# Substitutions in a minibinder against a Lysobacter lumazine-binding family protein

The target was a lumazine-binding family protein from Lysobacter, possibly one domain of it: MLASALVLLLPWCGAAAQAQAAPSPEANKLVPTASAEDYAAVRKVLDRYIEAGRQGKSELMRTAFLPQATIHGLAPDGSLSGGPIRSLFDYIDSAPAAKQLQAQIVSIEIVGSVAQVRVESDHWNGARYSDLFQLLKVGGEWKILSKIYHTH

The starting design was a 90-residue minibinder: MRRLTADERHRQREIEPTARVFAKSFRKLRRRVERDDPERIGEVASFMRDFLAQARKSLDPDSEAGRAVAAALEEAERVFAALERRARRE

Co-folded model of the target and the binder:
Amino acid sequence: MLASALVLLLPWCGAAAQAQAAPSPEANKLVPTASAEDYAAVRKVLDRYIEAGRQGKSELMRTAFLPQATIHGLAPDGSLSGGPIRSLFDYIDSAPAAKQLQAQIVSIEIVGSVAQVRVESDHWNGARYSDLFQLLKVGGEWKILSKIYHTH
Amino acid sequence: MRRLTADERHRQREIEPTARVFAKSFRKLRRRVERDDPERIGEVASFMRDFLAQARKSLDPDSEAGRAVAAALEEAERVFAALERRARRE
């Protein structure tokens, strides 16, 4: 019985094929590339967030977020602050319009149906924020699931 | 108090009117949440306290805006005390 012939084939396959090769075409097909349309759509979602802050009206940002969305950051004493996204809406509606707001979308990273965006904001009614957003493409639309913030 | 730089004075002029409005609106926000979503009042008070505490760091405590923020923080602490009393009874 020549079961040993199968064993002799393993050294040739194992050493050459998988550990050091360039990514296969099949691996590339598992990671869809983002389109210019996807980047533009994600940017528009964040523009709604920014404009709501500029006008002090949470109604302008509500459709940018999933109902399940959350906001979190650290309080000045280092404890966790935040919860459901309605806390952000309540904050925006309780503050005046941030007429001097200077906000920049610094990066947009998209992998298939997920995205991450960094926004740097200054003069938000005197405050300086750094925000990280995570988004999902649900039913063909990009929506924010999570905002994590740092207050400077 | 030390002399502020020109940039620091500019920021303070920006934040003072905002802080006054924000401090005044806290009571209205609290009442709205108590009416519509009473289980969230602790979360809302904590979140607002954090923002008010950050505003206070940028303000002269003896200014009108600084006093308004301090009063709003006291209101937030009253909310927490009431929630603690309610929780102990349950």

Two binder helices lay across the site. The first ran from the target's Asp122 and His123, past its Asn125–Gly126 loop and Pro96, to the helix bearing Asp90, Tyr91 and Ser94. The second reached from Arg86 and Ser87 of that target helix toward Ile71, Pro76, Ser81 and Tyr149. Below, residues numbered 71 or higher are the target's, and the rest are the binder's.

All structures and binding effects here were predicted, and none was measured in an experiment. Each trial was compared with the baseline, the best design up to that point, beginning with the starting design.

## Trial 1: tyrosine in place of Asp37

Tyrosine in place of Asp37, in the loop between the two helices, left computed binding about the same. A salt bridge to the target's Arg86 became a hydrogen bond and side-chain packing, plausibly an even exchange. The baseline kept aspartate.

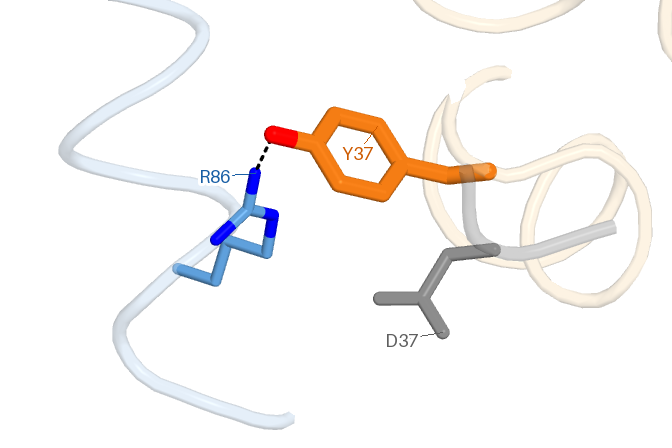
Tyrosine in place of Asp37 near Arg86, with the old side chain in gray, the new one in orange and the target in blue. The close-ups each come from a single predicted structure, whose polar contacts are dashed; the discussion ignores those that don't recur across predictions.

## Trial 2: aspartate in place of Phe47

With aspartate in place of Phe47, computed binding went down. This second-helix ring had rested against the target's Ile71, Gly82, Ser87 and Tyr149, whereas the variant could not be placed reliably. A short, charged side chain probably suited that partly hydrophobic surface poorly. Phenylalanine stayed.

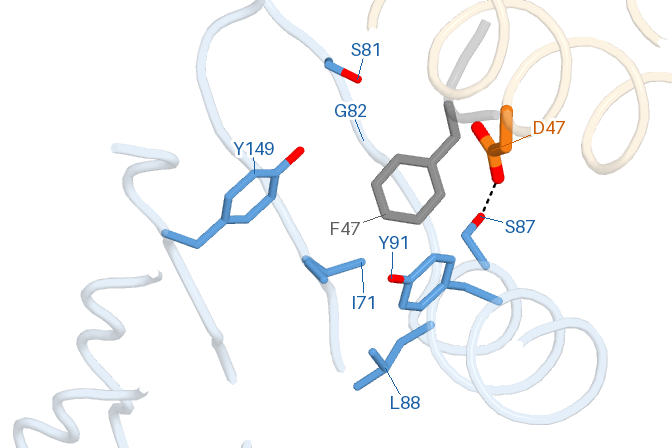
Aspartate in place of Phe47, with target residues including Ile71, Ser87, Tyr91 and Tyr149.

## Trial 3: leucine in place of Ile15

Leucine in place of Ile15, on the first helix, made little difference to computed binding. Isoleucine had leaned on the target's Gly126, and leucine only grazed Asn125 and Gly126. The exact shape of this side chain seemed unimportant, and the baseline was unchanged.

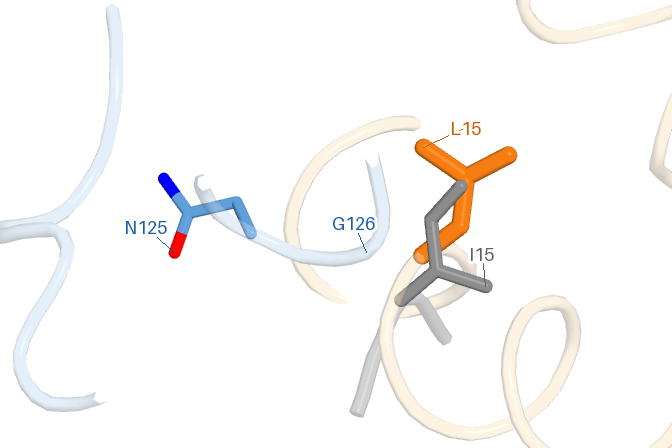
Leucine in place of Ile15, beside the target's Asn125 and Gly126.

## Trial 4: glutamine in place of Glu43 and Ala53

Glutamine in place of both Glu43 and Ala53, on the second helix, sent computed binding sharply up. Gln43 kept the hydrogen bond to the target's Ser87 and lay against that residue instead of Pro84. Gln53 reached Pro76, which alanine had hardly met. Elsewhere, the binder's His10 gained a hydrogen bond to Gln100 and its Arg40 and Val44 settled against Asp90, though Arg32 lost its salt bridge there.

Removing a negative charge near the target's Asp90 may have helped, as may covering the proline, but neither substitution was tested alone. Both entered the baseline.

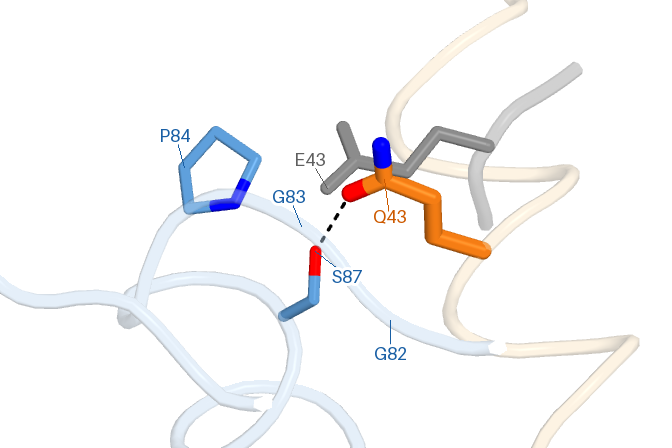
Glutamine in place of Glu43, with the target's Gly82, Gly83, Pro84 and Ser87.

## Trial 5: threonine in place of Phe47, methionine in place of Asp50

Computed binding went down steeply with threonine in place of Phe47 and methionine in place of Asp50. Threonine lost the ring's contacts with the target's Ile71 and Tyr149 and only brushed Tyr91. Methionine reached Tyr149 but gave up the aspartate's hydrogen bond to Ser81. Either loss could have contributed, and neither substitution was kept.

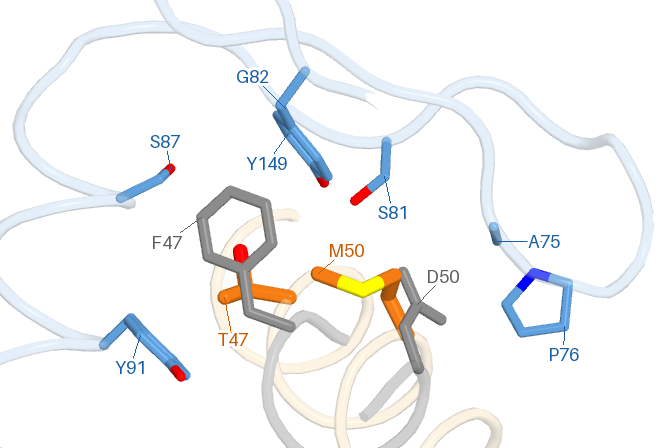
Threonine in place of Phe47 and methionine in place of Asp50, near the target's Ala75, Ser81, Tyr91 and Tyr149.

## Trial 6: arginine in place of Glu14, histidine in place of Phe47

Arginine in place of Glu14, together with histidine in place of Phe47, took computed binding far down. Glu14 had hydrogen-bonded to the target's His123 from the first helix, and Phe47 had sat among Ile71, Tyr91 and Tyr149. No dependable arrangement emerged for the variant, so the charge reversal and the smaller, more polar ring could not be judged separately. The baseline stood.

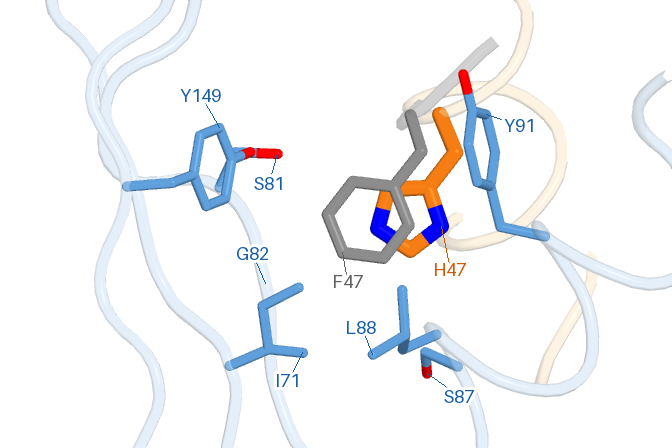
Histidine in place of Phe47 near the target's Ile71, Tyr91 and Tyr149, with the variant laid onto the earlier design's pose.

## Trial 7: leucine in place of Arg11, methionine in place of Phe51

Leucine in place of Arg11 and methionine in place of Phe51 brought computed binding down heavily. The first-helix arginine had formed a salt bridge with the target's Asp122 and a hydrogen bond to the Gly126 backbone, while leucine found no lasting partner. The binder shifted, and Met51 met Tyr91, Tyr129 and Tyr149 instead of Asn125 and Ala127. His10 and Glu14 also lost hydrogen bonds, suggesting that their end of the helix had loosened. The pair was dropped, with its separate effects unresolved.

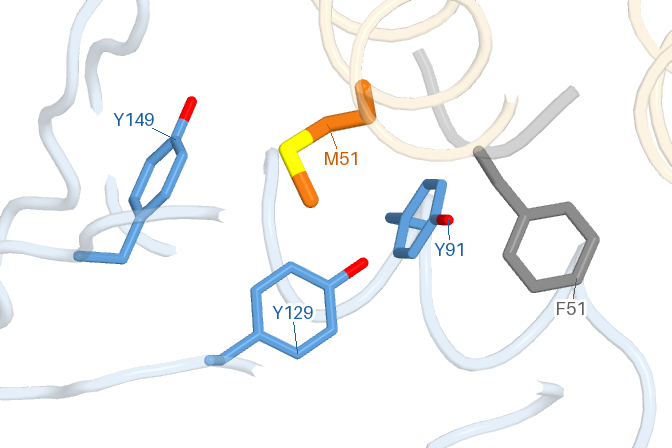
Methionine in place of Phe51 near the target's Tyr91, Tyr129 and Tyr149, with the old binder laid onto the new pose.

## Trial 8: alanine in place of Glu14

Alanine in place of Glu14 was enough to drive computed binding far down. Glutamate had spanned the target's Gln100, His123, Asn125 and Gly126, with a hydrogen bond to His123. Alanine scarcely reached the loop, and the binder's His10 lost its bond to Gln100. This polar patch appeared to need a hydrogen-bonding partner, so glutamate remained.

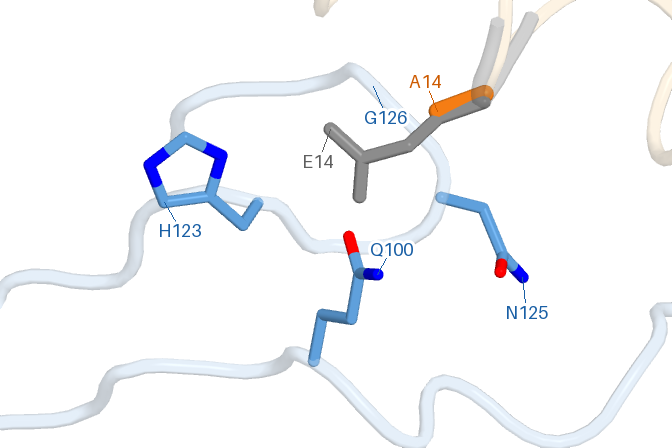
Alanine in place of Glu14, facing the target's Gln100, His123, Asn125 and Gly126.

## Trial 9: histidine in place of Gln43, tyrosine in place of Asp50

With histidine in place of Gln43 and tyrosine in place of Asp50, computed binding went down by a wide margin. His43 traded a hydrogen bond to the target's Ser87 for one to the Gly82 backbone. Tyr50 spread across Leu74, Ala75 and Tyr149 and bonded to Thr151 instead of Ser81. Meanwhile, the binder's Ser25 lost its bond to Ser94, and Arg40 and Val44 no longer rested against Asp90. The rings may have disturbed how the helices sat, and neither was retained.

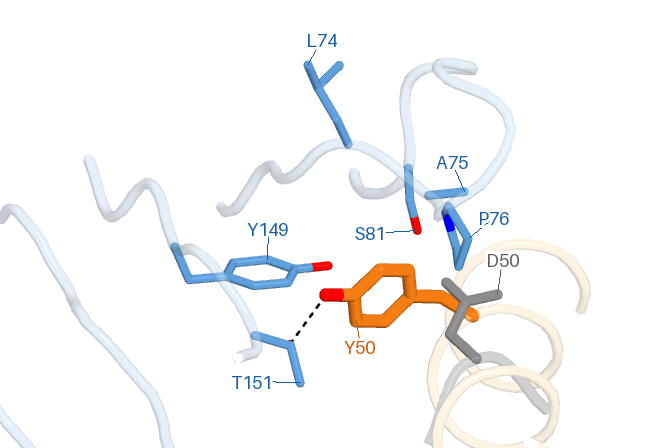
Tyrosine in place of Asp50, among the target's Leu74, Ala75, Pro76, Ser81, Tyr149 and Thr151.

## Trial 10: glutamine in place of Glu14, alanine in place of Ile15

Glutamine in place of Glu14, paired with alanine in place of Ile15, pushed computed binding far down. Gln14 still hydrogen-bonded to the target's His123 and added a bond to the Gly126 backbone, while Arg11 lost its own bond there. Position 15 had little contact before or after. Arg40 and Val44 again lost packing against Asp90, but the contacts did not readily explain so large a drop. The baseline held.

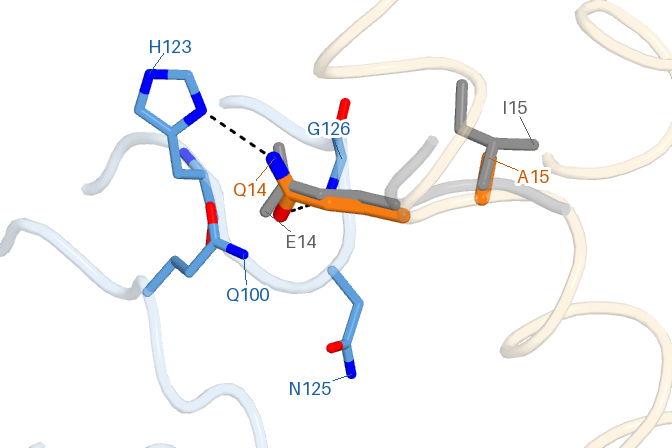
Glutamine in place of Glu14 and alanine in place of Ile15, near the target's Gln100, His123, Asn125 and Gly126.

## Trial 11: leucine in place of Arg40

Computed binding went up with leucine in place of Arg40. This second-helix arginine had formed a salt bridge with the target's Asp90 but also sat close to the positive Arg86. Leucine lay against Arg86 and Ser87 without that like-charge pairing. The binder's Glu14 gained a bond to the Gly126 backbone, and Gln43 lost its bond to Ser87. Relief of repulsion, with nonpolar packing, probably outweighed the lost salt bridge. Leu40 joined the baseline.

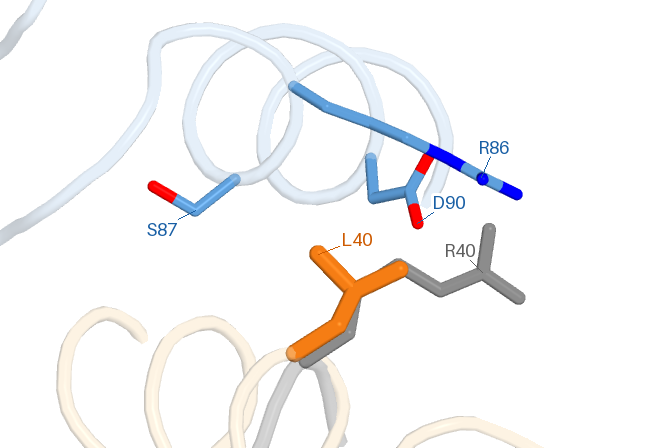
Leucine in place of Arg40, beside the target's Arg86, Ser87 and Asp90.

## Trial 12: tyrosine in place of Phe51

Tyrosine in place of Phe51 kept computed binding roughly level. The ring still lay against the target's Asn125 and Ala127, and it gained a hydrogen bond to the Asn125 backbone. That bond may only have repaid the cost of taking a hydroxyl out of water. Phenylalanine was retained.

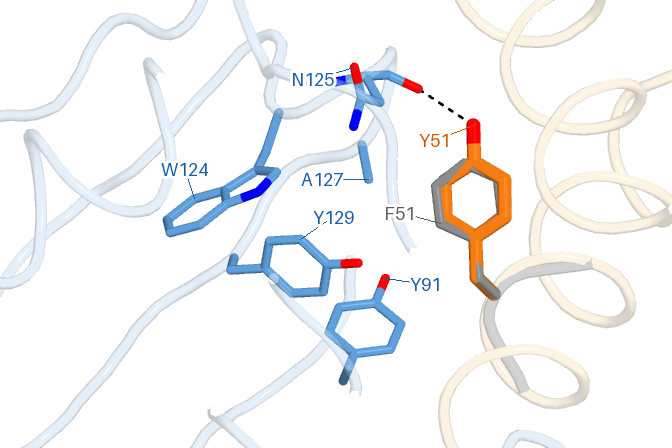
Tyrosine in place of Phe51, with target residues including Trp124, Asn125 and Ala127.

## Trial 13: glutamine in place of His10, serine in place of Glu14

Computed binding hardly moved with glutamine in place of His10 and serine in place of Glu14. Gln10 preserved the hydrogen bond to the target's Gln100 and the contact with His123. Ser14 lost the bonds to His123 and Gly126 but made one to Gln100. Unlike alanine, serine could still hydrogen-bond, which may explain the tolerance, although its neighbor and the baseline also differed. The pair was not adopted.

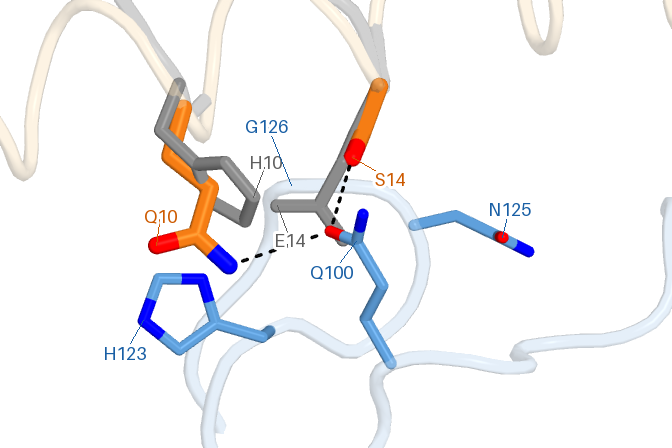
Glutamine in place of His10 and serine in place of Glu14, facing the target's Gln100, His123, Asn125 and Gly126.

## Trial 14: glutamine in place of Glu14, leucine in place of Ile15

Glutamine in place of Glu14 and leucine in place of Ile15 left computed binding essentially unchanged. Gln14 kept the hydrogen bonds to the target's His123 and Gly126, and Leu15 leaned on Gly126. A negative charge at position 14 therefore seemed dispensable here. The contrast with trial 10 could reflect the larger residue at position 15 or the changed baseline. Neither substitution was carried forward.

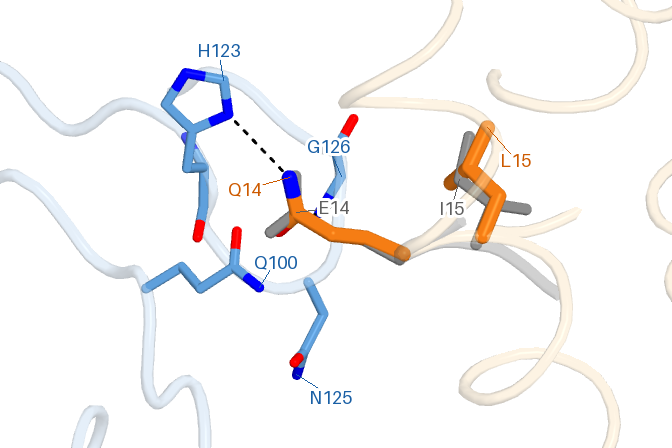
Glutamine in place of Glu14 and leucine in place of Ile15, near the target's His123, Asn125 and Gly126.

## Trial 15: arginine in place of Phe51

Arginine in place of Phe51 brought computed binding down. It hydrogen-bonded to the backbone of the target's Asn125 and Gly126 and still touched Ala127, but the ring's packing against Asn125 was gone. Arg11 lost its bond to Gly126, and Gln53 left Pro76. Since tyrosine had been tolerated, an uncharged ring seemed to fit here better than a flexible cation. Phe51 stayed.

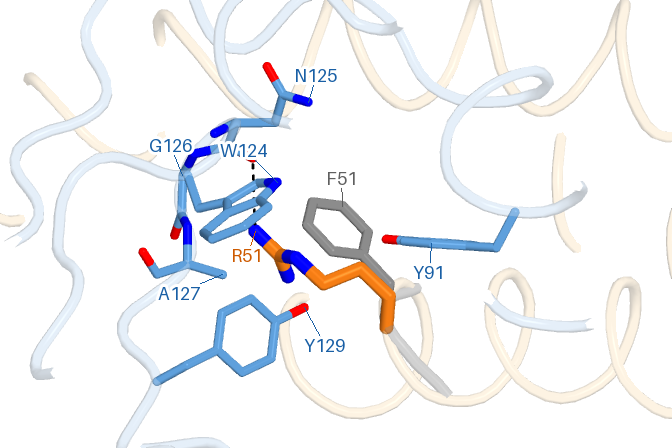
Arginine in place of Phe51, with target residues including Asn125, Gly126 and Ala127.

## Trial 16: isoleucine in place of Gln53

With isoleucine in place of Gln53, computed binding held about steady. Both side chains covered the target's Pro76, suggesting that this contact did not depend on the amide. Nearby, the binder's Gln43 gained hydrogen bonds to Ser81 and Gly82 as Asp50 lost its bond to Ser81. The baseline kept glutamine.

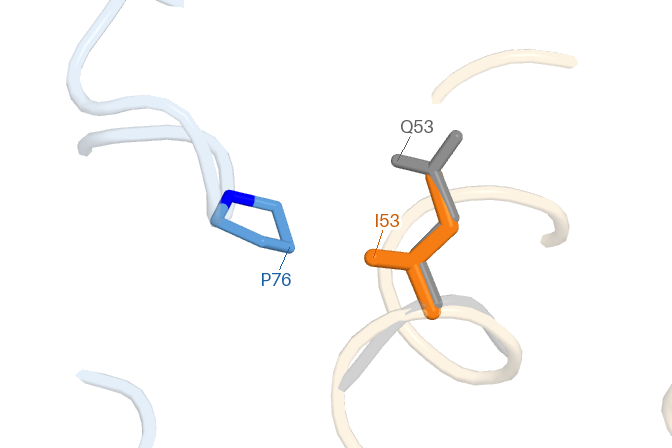
Isoleucine in place of Gln53, against the target's Pro76.

## Trial 17: isoleucine in place of Val44

Isoleucine in place of Val44, on the second helix, had no clear effect on computed binding. Valine had touched the target's Ser87 and Asp90, and isoleucine kept only the Asp90 contact. The extra carbon apparently found nothing useful to fill, and valine remained.

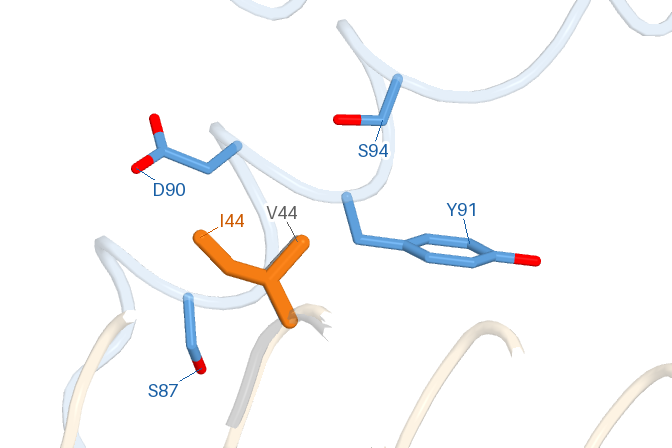
Isoleucine in place of Val44, near the target's Ser87, Asp90, Tyr91 and Ser94.

## Trial 18: valine in place of Ile15, aspartate in place of Ser25

Computed binding went down with valine in place of Ile15 and aspartate in place of Ser25. Valine skimmed the target's Asn125 and Gly126 much as isoleucine had. Farther along the first helix, aspartate lost the serine's packing and backbone hydrogen bond at the target's Ser94. That loss was the likelier cause, though it was not isolated. Both substitutions were set aside.

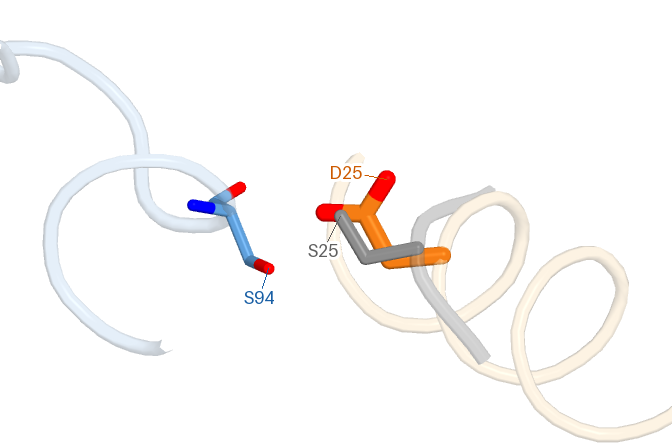
Aspartate in place of Ser25, beside the target's Ser94.

## The final design and the target's preferences

The best design was the baseline from trial 11, with leucine in place of Arg40 and glutamine in place of Glu43 and Ala53: MRRLTADERHRQREIEPTARVFAKSFRKLRRRVERDDPELIGQVASFMRDFLQQARKSLDPDSEAGRAVAAALEEAERVFAALERRARRE

Its computed binding was far above that of the starting design, and its interface was modelled with confidence.

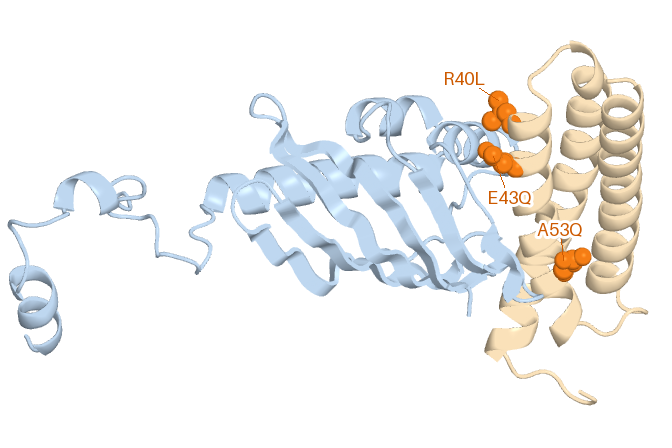
The whole final complex, with the target in pale blue, the binder in pale orange and the side chains that differ from the start as orange spheres.

On the binder's second helix, the predictions favored phenylalanine at position 47, against the target's Ile71, Tyr91 and Tyr149, and an uncharged aromatic ring at 51, against Asn125 and Ala127. They preferred leucine to arginine at 40, beside the target's Arg86. Glutamines at 43 and 53 were favored as a pair, with isoleucine also accepted over Pro76. Asp50 belonged to the preferred arrangement, though it was only ever replaced alongside another residue.

On the first helix, the predictions favored a hydrogen-bonding side chain at position 14, facing the target's Gln100 and His123. Glutamate served, as did glutamine or serine in certain pairings. Paired trials also supported, less firmly, keeping Arg11 opposite Asp122 and Ser25 against Ser94.

The choices to avoid, by these predictions, were smaller or more polar residues at 47, alanine at 14, arginine at 51 and a positive charge at 40. Added hydrogen bonds or bulk did not by themselves raise computed binding, which rose only in designs that removed a charge near the target's Arg86–Asp90 stretch while preserving the aromatic and polar anchors.